# Side-chain swaps in a nanobody against an importin N-terminal domain-containing protein

The target was an importin N-terminal domain-containing protein from jawed vertebrates (Gnathostomata), possibly a single domain of it. The site was a mostly helical surface mixing tyrosines and aliphatic side chains with polar and charged groups.

Target sequence: MPAIMTMLADHAARQLLDFSQKLDINLLDNVVNCLYHGEGAQQRMAQEVLTHLKEHPDAWTRVDTILEFSQNMNTKYYGLQILENVIKTRWKILPRNQCEVVKHRKQSM

Starting nanobody (VHH) sequence: EVQLVESGGGLVQAGESLRLSCAASGSISNINYMGWYRQPPGKQREGVAAIYFEDGLWYAESVKGRFAISKANAKNTVYLQMNSLRPEDTAVYYCKVISDLTAYWGQGTQVTVSS

Here is the predicted structure of the unmutated complex.
């Protein structure tokens, strides 16, 4: 079981944190489900991956896709958590246009 | 850190009721999940009931119609009302809370249902 968990965690981290690739919504939903319905190592993996993704400097670029295409309400809520983090930590360094996008997406939630 | 304190477990006869409580305290931010799990003797832990953000409810099929989950937001407390208890409901019951992206678990409370 540890080797399988390691391969799944490595896959999730590589895909979800690679902003040169299209966001895999199904994989994101699975990781979010591990946080909410899993326990032990599976839950800890989900916490780690989702935290690193939320704190990534380009995370805000994923929010539109998350809110539009995920059918999982916990994943949509995670998208809002990304927006909240961007506003809280990076507001004064964001370009004006990026600030307008972030405000619009938070209000549409 | 969030700390969880569970209470309300005990020994009861089949057909009776119990109410479990789980109070969250500490550095509580946005709680978006409050739920109950149970671990029957010799079995894996399983989900029982949950409240999601915007008050979405979920119940395991084996408890639908008998158990009711509720919360008191002012107290950061989740409850599990367990009616029509059966011997197969015997388990250690755990609460789980997700605050931000961190999951917290209680220490567990024993529920024993005699036939």
């Amino acid at each position: 079981m540890p080797a399988i968990m390691t391969m799944l965690a490595d896959h999730a981290a590589r895909q979800l944190l690679d902003f040169s690739q299209k966001l895999d919504i199904n994989l994101l939903d699975n990781v979010v489900n591990c946080l909410y319905h899993g326990e032990g190592a599976q839950q800890r993996m989900a916490q780690e991956v989702l935290t690193h993704l939320k704190e990534h400097p380009d995370a805000w670029t994923r929010v539109d896709t998350i809110l539009e295409f995920s059918q999982n309400m916990n994943t949509k809520y995670y998208g809002l958590q990304i927006l909240e983090n961007v506003i809280k930590t990076r507001w004064k360094i964001l370009p004006r246009n990026q600030c307008e996008v972030v405000k619009h997406r938070k209000q549409s939630m | 850190e969030v700390q969880l304190v569970e209470s309300g477990g005990g020994l009861v006869q089949a057909g009776e009721s119990l109410r479990l409580s789980c109070a969250a305290s500490g550095s509580i931010s946005n709680i978006n999940y409050m739920g109950w799990y149970r671990q029957p003797p010799g079995k894996q832990r399983e989900g029982v009931a949950a409240i999601y953000f915007e008050d979405g409810l979920w119940y395991a099929e084996s408890v639908k119609g008998r158990f009711a989950i509720s919360k008191a937001n002012a107290k950061n407390t989740v409850y599990l009302q367990m009616n029509s208890l059966r011997p197969e409901d015997t388990a250690v019951y755990y609460c789980k809370v997700i605050s931000d992206l961190t999951a917290y678990w209680g220490q567990g409370t024993q529920v024993t249902v005699s036939s």

All structures and binding effects described here were computed, and none was measured. Numbering runs sequentially along each chain and follows no antibody scheme.

In the starting model, the binder's CDR1 and CDR2 loops met target Y36, H37, M73, N74 and Y77. CDR3 reached from target L35 across Q43, Q47, L50 and K54 to Y78 and Q81. Each variant was made from the best design so far, called the reference, and compared with it. All swaps were in the binder.

## 1. Position 52

Swapping Y to F at position 52, in CDR2, gave a large predicted loss. Binder Y52 had rested against target Y36, H37 and N74 and hydrogen-bonded to H37. Phenylalanine lacks only the hydroxyl, which suggested a role for that group, but the variant could not be placed reliably enough to show what the role was.

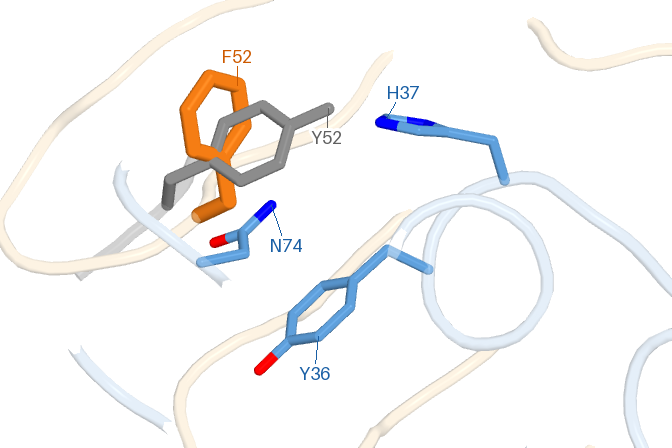
Y to F at position 52, with the old side chain gray, the new one orange, and target Y36, H37 and N74 blue. The close-ups each come from a single predicted structure, whose polar contacts are dashed; the text goes by what most predictions agree on, which may be fewer bonds.

## 2. Positions 32, 53, 98 and 101

This variant combined N to V at position 32, F to S at position 53, I to A at position 98 and L to W at position 101, and scored far below the reference. No dependable complex emerged. The swaps removed a hydrogen-bond partner for target Y36, shrank the hydrophobic groups facing target M73 and L35, and added bulk near target L50. Any of these might have been responsible.

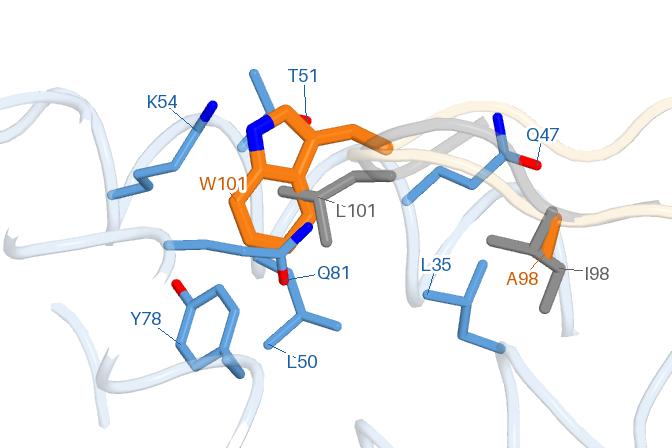
L to W at position 101 and I to A at position 98, overlaid on the reference pose near target L35, L50 and Y78.

## 3. Position 53

F to I at position 53 was predicted to be roughly neutral and was not retained. Isoleucine preserved this CDR2 residue's contact with target M73 and Y77 while losing N74. A nonpolar side chain apparently sufficed here, even without a ring.

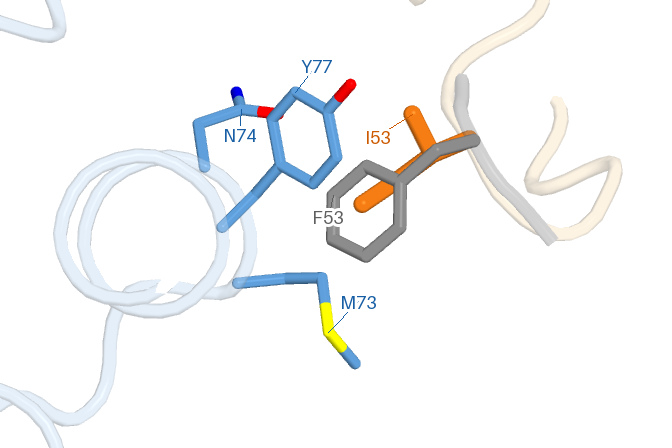
F to I at position 53, beside target M73, N74 and Y77.

## 4. Positions 32 and 98

For N to D at position 32 with I to L at position 98, the predicted effect was strongly negative. Binder N32 had hydrogen-bonded to target Y36, and binder I98 had covered target L35 and Y36. The added charge or the altered branching may have fitted poorly, but the model was too uncertain to distinguish them.

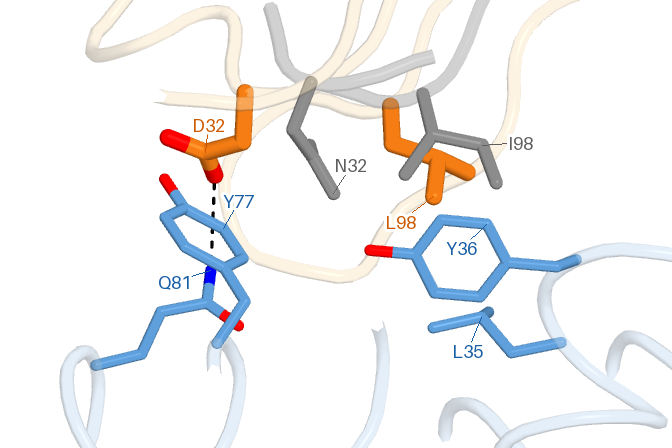
N to D at position 32 and I to L at position 98, with target L35, Y36 and Y77.

## 5. Positions 32 and 54

N to H at position 32 and E to D at position 54 produced a predicted gain, and both entered the reference. In CDR1, histidine kept the hydrogen bond to target Y36 and the contact with Y77, and now also lay against Y36, as a flat polar ring can. Binder D100 gained a backbone hydrogen bond to target Q81, while binder Y52 lost its bond to target H37, which thus seemed dispensable. Binder position 54 made no lasting contact in either form, so histidine was the likelier cause, although this variant did not separate the swaps.

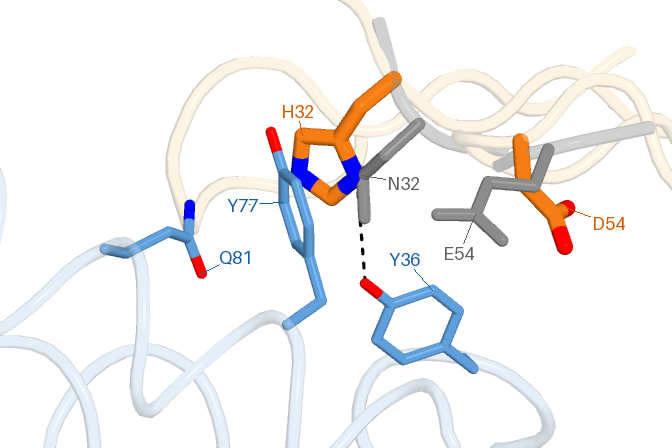
N to H at position 32 and E to D at position 54, with target Y36, Y77 and Q81.

## 6. Positions 30, 33, 53 and 101

Together, N to D at position 30, Y to W at position 33, F to Y at position 53 and L to I at position 101 scored above the reference, and all were carried forward. Binder W33 still met target Y36, and binder Y53 still met target M73 and Y77. Position 30 lost its hydrogen bond to target Y77, and position 101 lost touch with target K54. Nearby, binder Y52 reached target M73, while binder H32 stopped lying against target Y36. The larger rings may have helped, but the contacts offered no clear explanation.

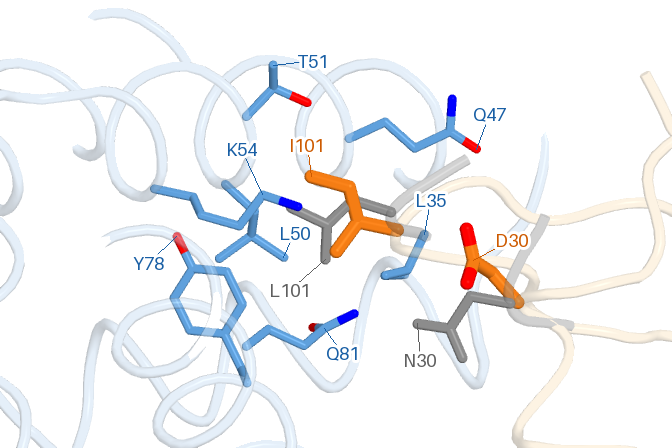
L to I at position 101 and N to D at position 30, with target L50, T51, K54 and Y78.

## 7. Positions 53, 98, 100 and 101

Y to W at position 53, I to V at position 98, D to S at position 100 and I to T at position 101 were jointly predicted to be strongly deleterious. Binder W53 lost target M73, and the shorter V98 lost target L35. Serine reduced the salt bridge with target K54 to a hydrogen bond and no longer bonded to target Q81. Binder K96 also released the backbone of target L35. A new salt bridge from binder D30 to target K54 apparently could not compensate.

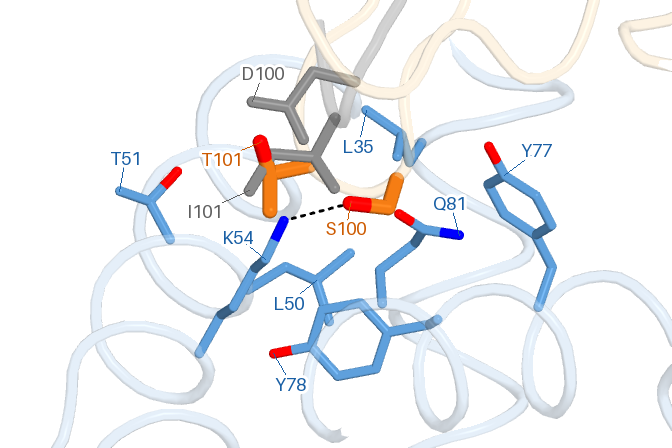
I to T at position 101 and D to S at position 100, among target L50, K54, Y78 and Q81.

## 8. Position 32

Reverting H to N at position 32 caused a large predicted loss. Both residues hydrogen-bonded to target Y36 and touched Y77, so the contacts did not explain the difference. The isolated swap nevertheless supported histidine, whose ring may fill this space better than an amide.

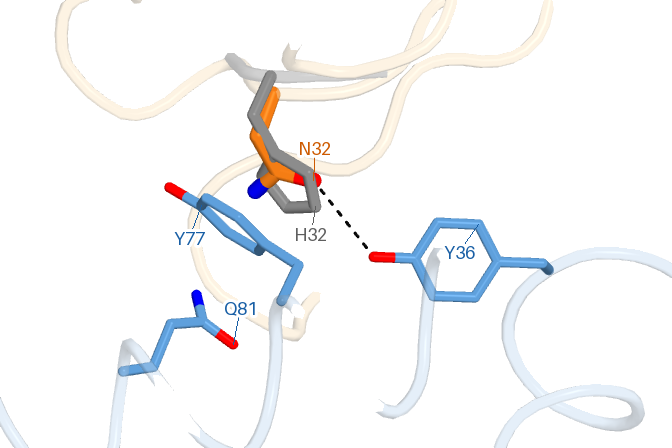
H to N at position 32, beside target Y36, Y77 and Q81.

## 9. Position 53

With Y to R at position 53, the variant scored far below the reference. Tyrosine had leaned on target M73 and Y77, whereas arginine found no stable partner. A flexible, charged side chain probably suited this nonpolar patch poorly, despite a new hydrogen bond from binder Y52 to target N74.

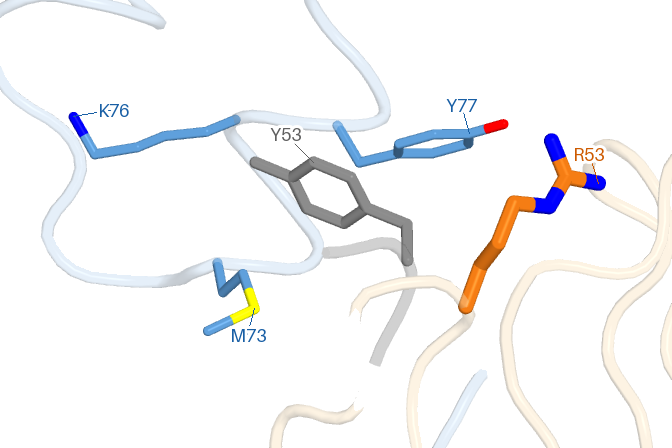
Y to R at position 53, near target M73, K76 and Y77.

## 10. Positions 53 and 102

Pairing Y to R at position 53 with T to P at position 102 had a strongly negative predicted effect. Binder T102 had touched target Q47, and the variant had no trustworthy placement. Proline may have distorted CDR3, but arginine alone had already been enough for a large loss.

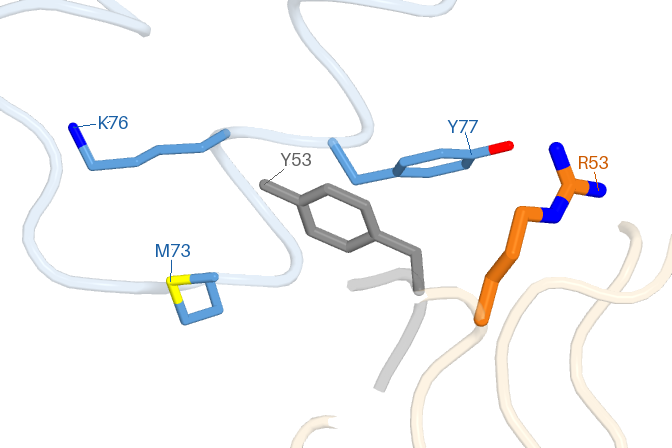
Y to R at position 53, superimposed on the reference pose with target M73, K76 and Y77.

## 11. Positions 98, 101, 102 and 103

Within CDR3, I to S at position 98, I to Q at position 101, T to L at position 102 and A to V at position 103 gave a large predicted loss. The isoleucines had covered target L35, Y36, L50, T51 and Y78, while the other two residues faced target Q43 and Q47. Putting polar groups on the mostly nonpolar surface and greasy bulk by the glutamines was a plausible mismatch, though no reliable structure was available to confirm it.

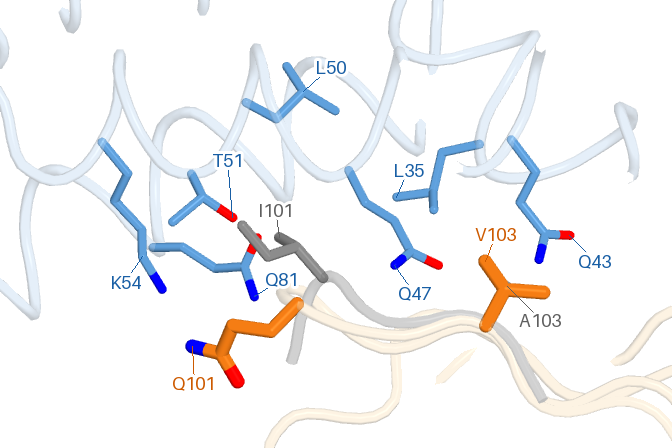
I to Q at position 101 and A to V at position 103, overlaid on the reference pose near target Q43, Q47 and L50.

## 12. Positions 32, 53, 98 and 103

The combination of H to S at position 32, Y to F at position 53, I to L at position 98 and A to F at position 103 scored far below the reference. Its orientation on the target was unresolved. Phenylalanine had served at position 53 before, so suspicion fell on the ring lost near target Y36, the reshaped contact with target L35, or the bulk added beside target Q43.

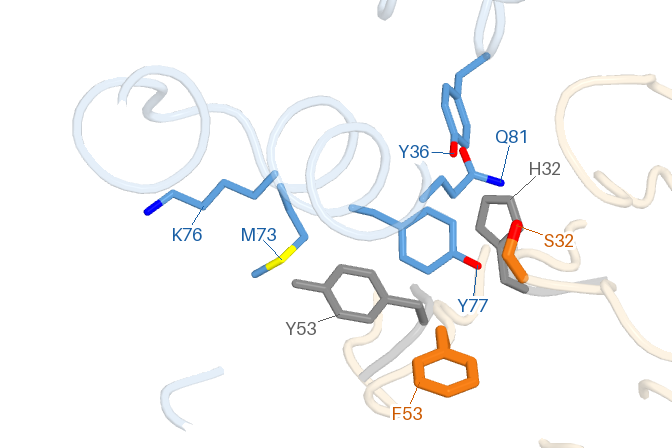
Y to F at position 53 and H to S at position 32, with target Y36, M73 and Y77.

## 13. Positions 96 and 101

K to R at position 96 with I to M at position 101 was predicted to be deleterious. Arginine reproduced lysine's hydrogen bonds to target Q43 and the backbone of target L35, Y36 and G38, while methionine traded target T51 for K54. Despite some new contacts elsewhere, binder I98, A103 and W105 lost interactions with target L35, Q47 and Q43, respectively. Either longer side chain may have shifted its neighbours.

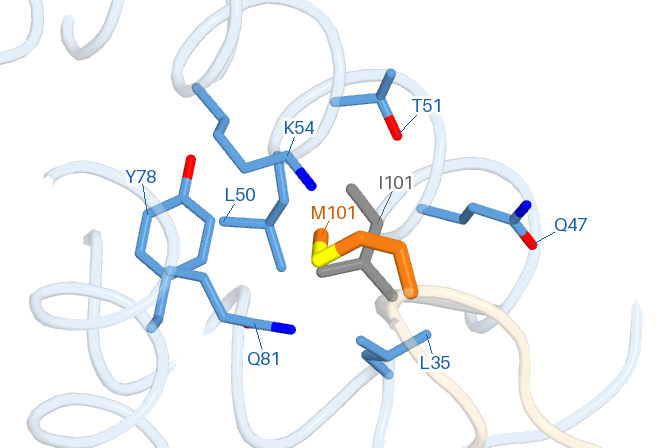
I to M at position 101, among target L50, T51, K54 and Y78.

## 14. Position 32

For H to Y at position 32, the predicted effect was strongly negative. Histidine had hydrogen-bonded to target Y36 and rested against Y77, whereas tyrosine yielded no credible complex. A ring alone seemed insufficient, and its size and the placement of its polar atoms probably mattered.

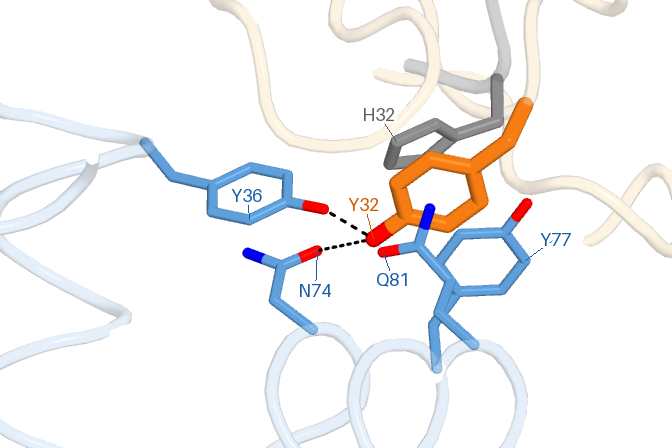
H to Y at position 32, near target Y36, N74 and Y77.

## 15. Position 101

Returning I to L at position 101 was predicted to be beneficial, and this variant became the reference. Leucine kept target L50, T51 and Y78 and regained K54, perhaps because it branches farther from the backbone. Binder H32 again lay against target Y36, and a hydrogen bond to target Q47 passed from the backbone of binder A103 to T102. Variant 6 may therefore have gained in spite of its isoleucine.

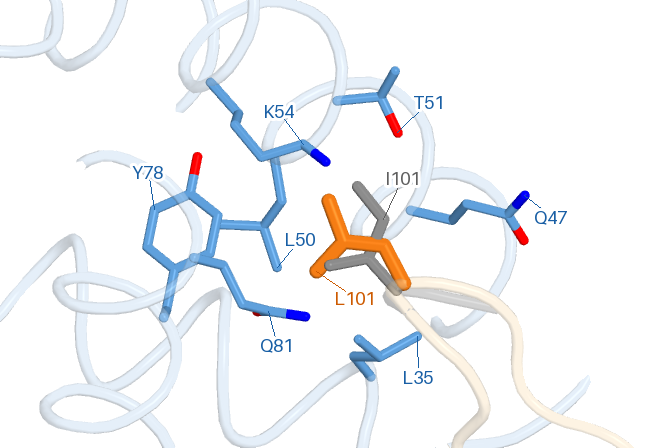
I to L at position 101, with target L50, T51, K54 and Y78.

## 16. Positions 33 and 102

W to M at position 33 and T to D at position 102 led to a large predicted loss. Methionine still met target Y36, though without a broad aromatic face. Aspartate only grazed target Q47, to which threonine had hydrogen-bonded. Hydrogen bonds present in the reference from binder D30 to target Y77 and from binder Y37 to target H37 also disappeared. Neither swap could be blamed alone.

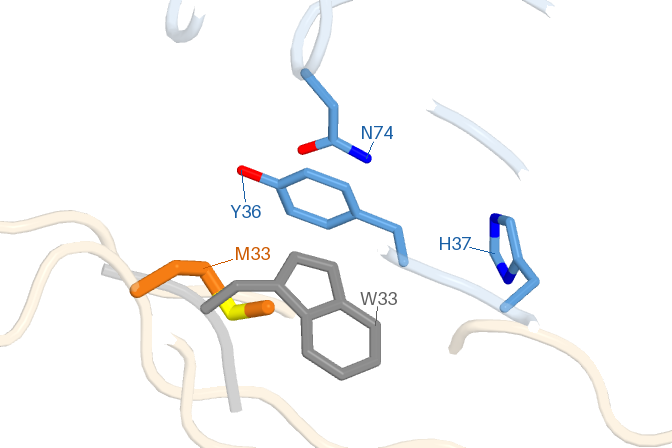
W to M at position 33, beside target Y36, H37 and N74.

## 17. Position 32

On its own, H to S at position 32 scored far below the reference. Serine kept the hydrogen bond to target Y36 and the contact with Y77 but no longer nestled against Y36, suggesting that the bond was not enough. Binder D30 also approached the like-charged target E84, binder D100 lost its backbone bond to target Q81, and binder L101 left target T51.

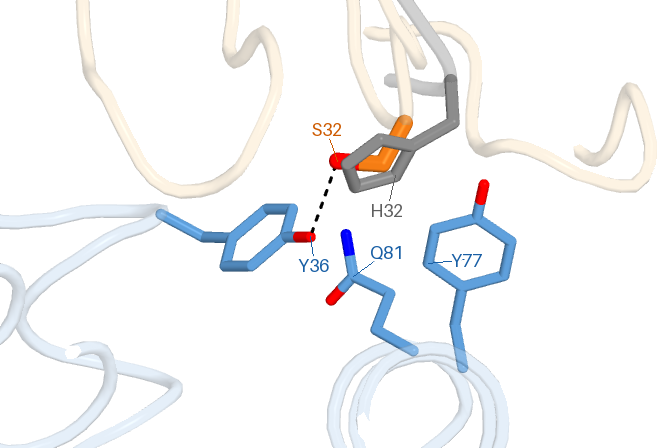
H to S at position 32, with target Y36, Y77 and Q81.

## 18. Positions 33 and 103

W to S at position 33 with A to T at position 103 was predicted to be strongly deleterious. The variant could not be positioned with confidence. Serine removed the large ring from target Y36, and threonine added a branched group beside target Q43. Either could have disturbed the fit.

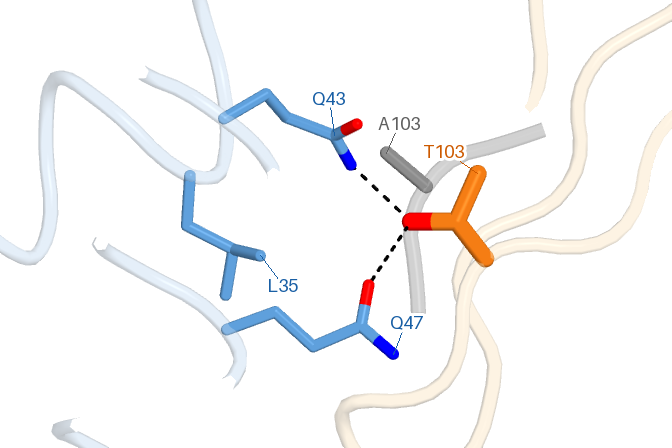
A to T at position 103, near target L35, Q43 and Q47.

## 19. Position 53

Repeated on the updated reference, Y to R at position 53 again gave a large predicted loss. Arginine lost target M73 and merely brushed Y77. Binder D30 also lost its bond to target Y77, and binder H32 its close fit against target Y36. The repeat strengthened the inference that this patch preferred an uncharged, largely hydrophobic partner.

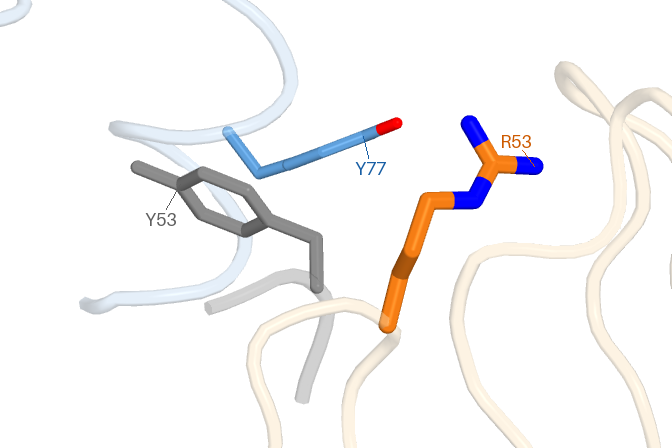
Y to R at position 53 beside target Y77, with the old binder overlaid on the new pose.

## The final design

Variant 15 was the best overall and scored far above the start in predicted binding. It carried N to D at position 30, N to H at position 32, Y to W at position 33, F to Y at position 53 and E to D at position 54.

Final sequence: EVQLVESGGGLVQAGESLRLSCAASGSISDIHWMGWYRQPPGKQREGVAAIYYDDGLWYAESVKGRFAISKANAKNTVYLQMNSLRPEDTAVYYCKVISDLTAYWGQGTQVTVSS

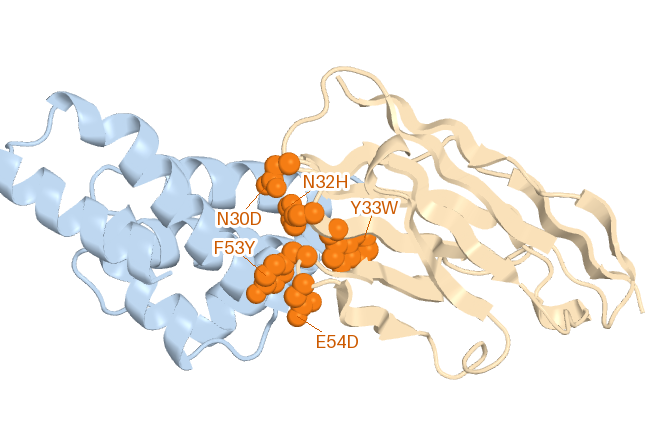
The final complex, with the target pale blue, the binder pale orange and the side chains that differ from the start as orange spheres.

## What the predictions favored

Around target Y36 and Y77, the predictions favored histidine at binder position 32, where a compact ring offered both a hydrogen bond and surface contact. They preferred tyrosine to phenylalanine at position 52. Position 53 suited a hydrophobic or aromatic residue against target M73 and Y77, with phenylalanine, isoleucine and tyrosine all accommodated. An aromatic residue at position 33 also appeared useful, although it was never varied alone.

In CDR3, leucine was favored over isoleucine at position 101, against target L50, T51, K54 and Y78. Combined swaps gave weaker support for keeping binder K96 at the target backbone, I98 on target L35 and Y36, acidic D100 opposite target K54, and the small T102 and A103 beside target Q47 and Q43. Binder framework residues Y37, R45 and W105 added polar contacts, including a salt bridge from R45 to target E39, but were never swapped.

The predictions argued most directly against asparagine, serine or tyrosine at position 32, removal of the hydroxyl at position 52, and arginine at position 53. More tentatively, they discouraged smaller or polar residues at positions 98 and 101 and extra bulk at position 103.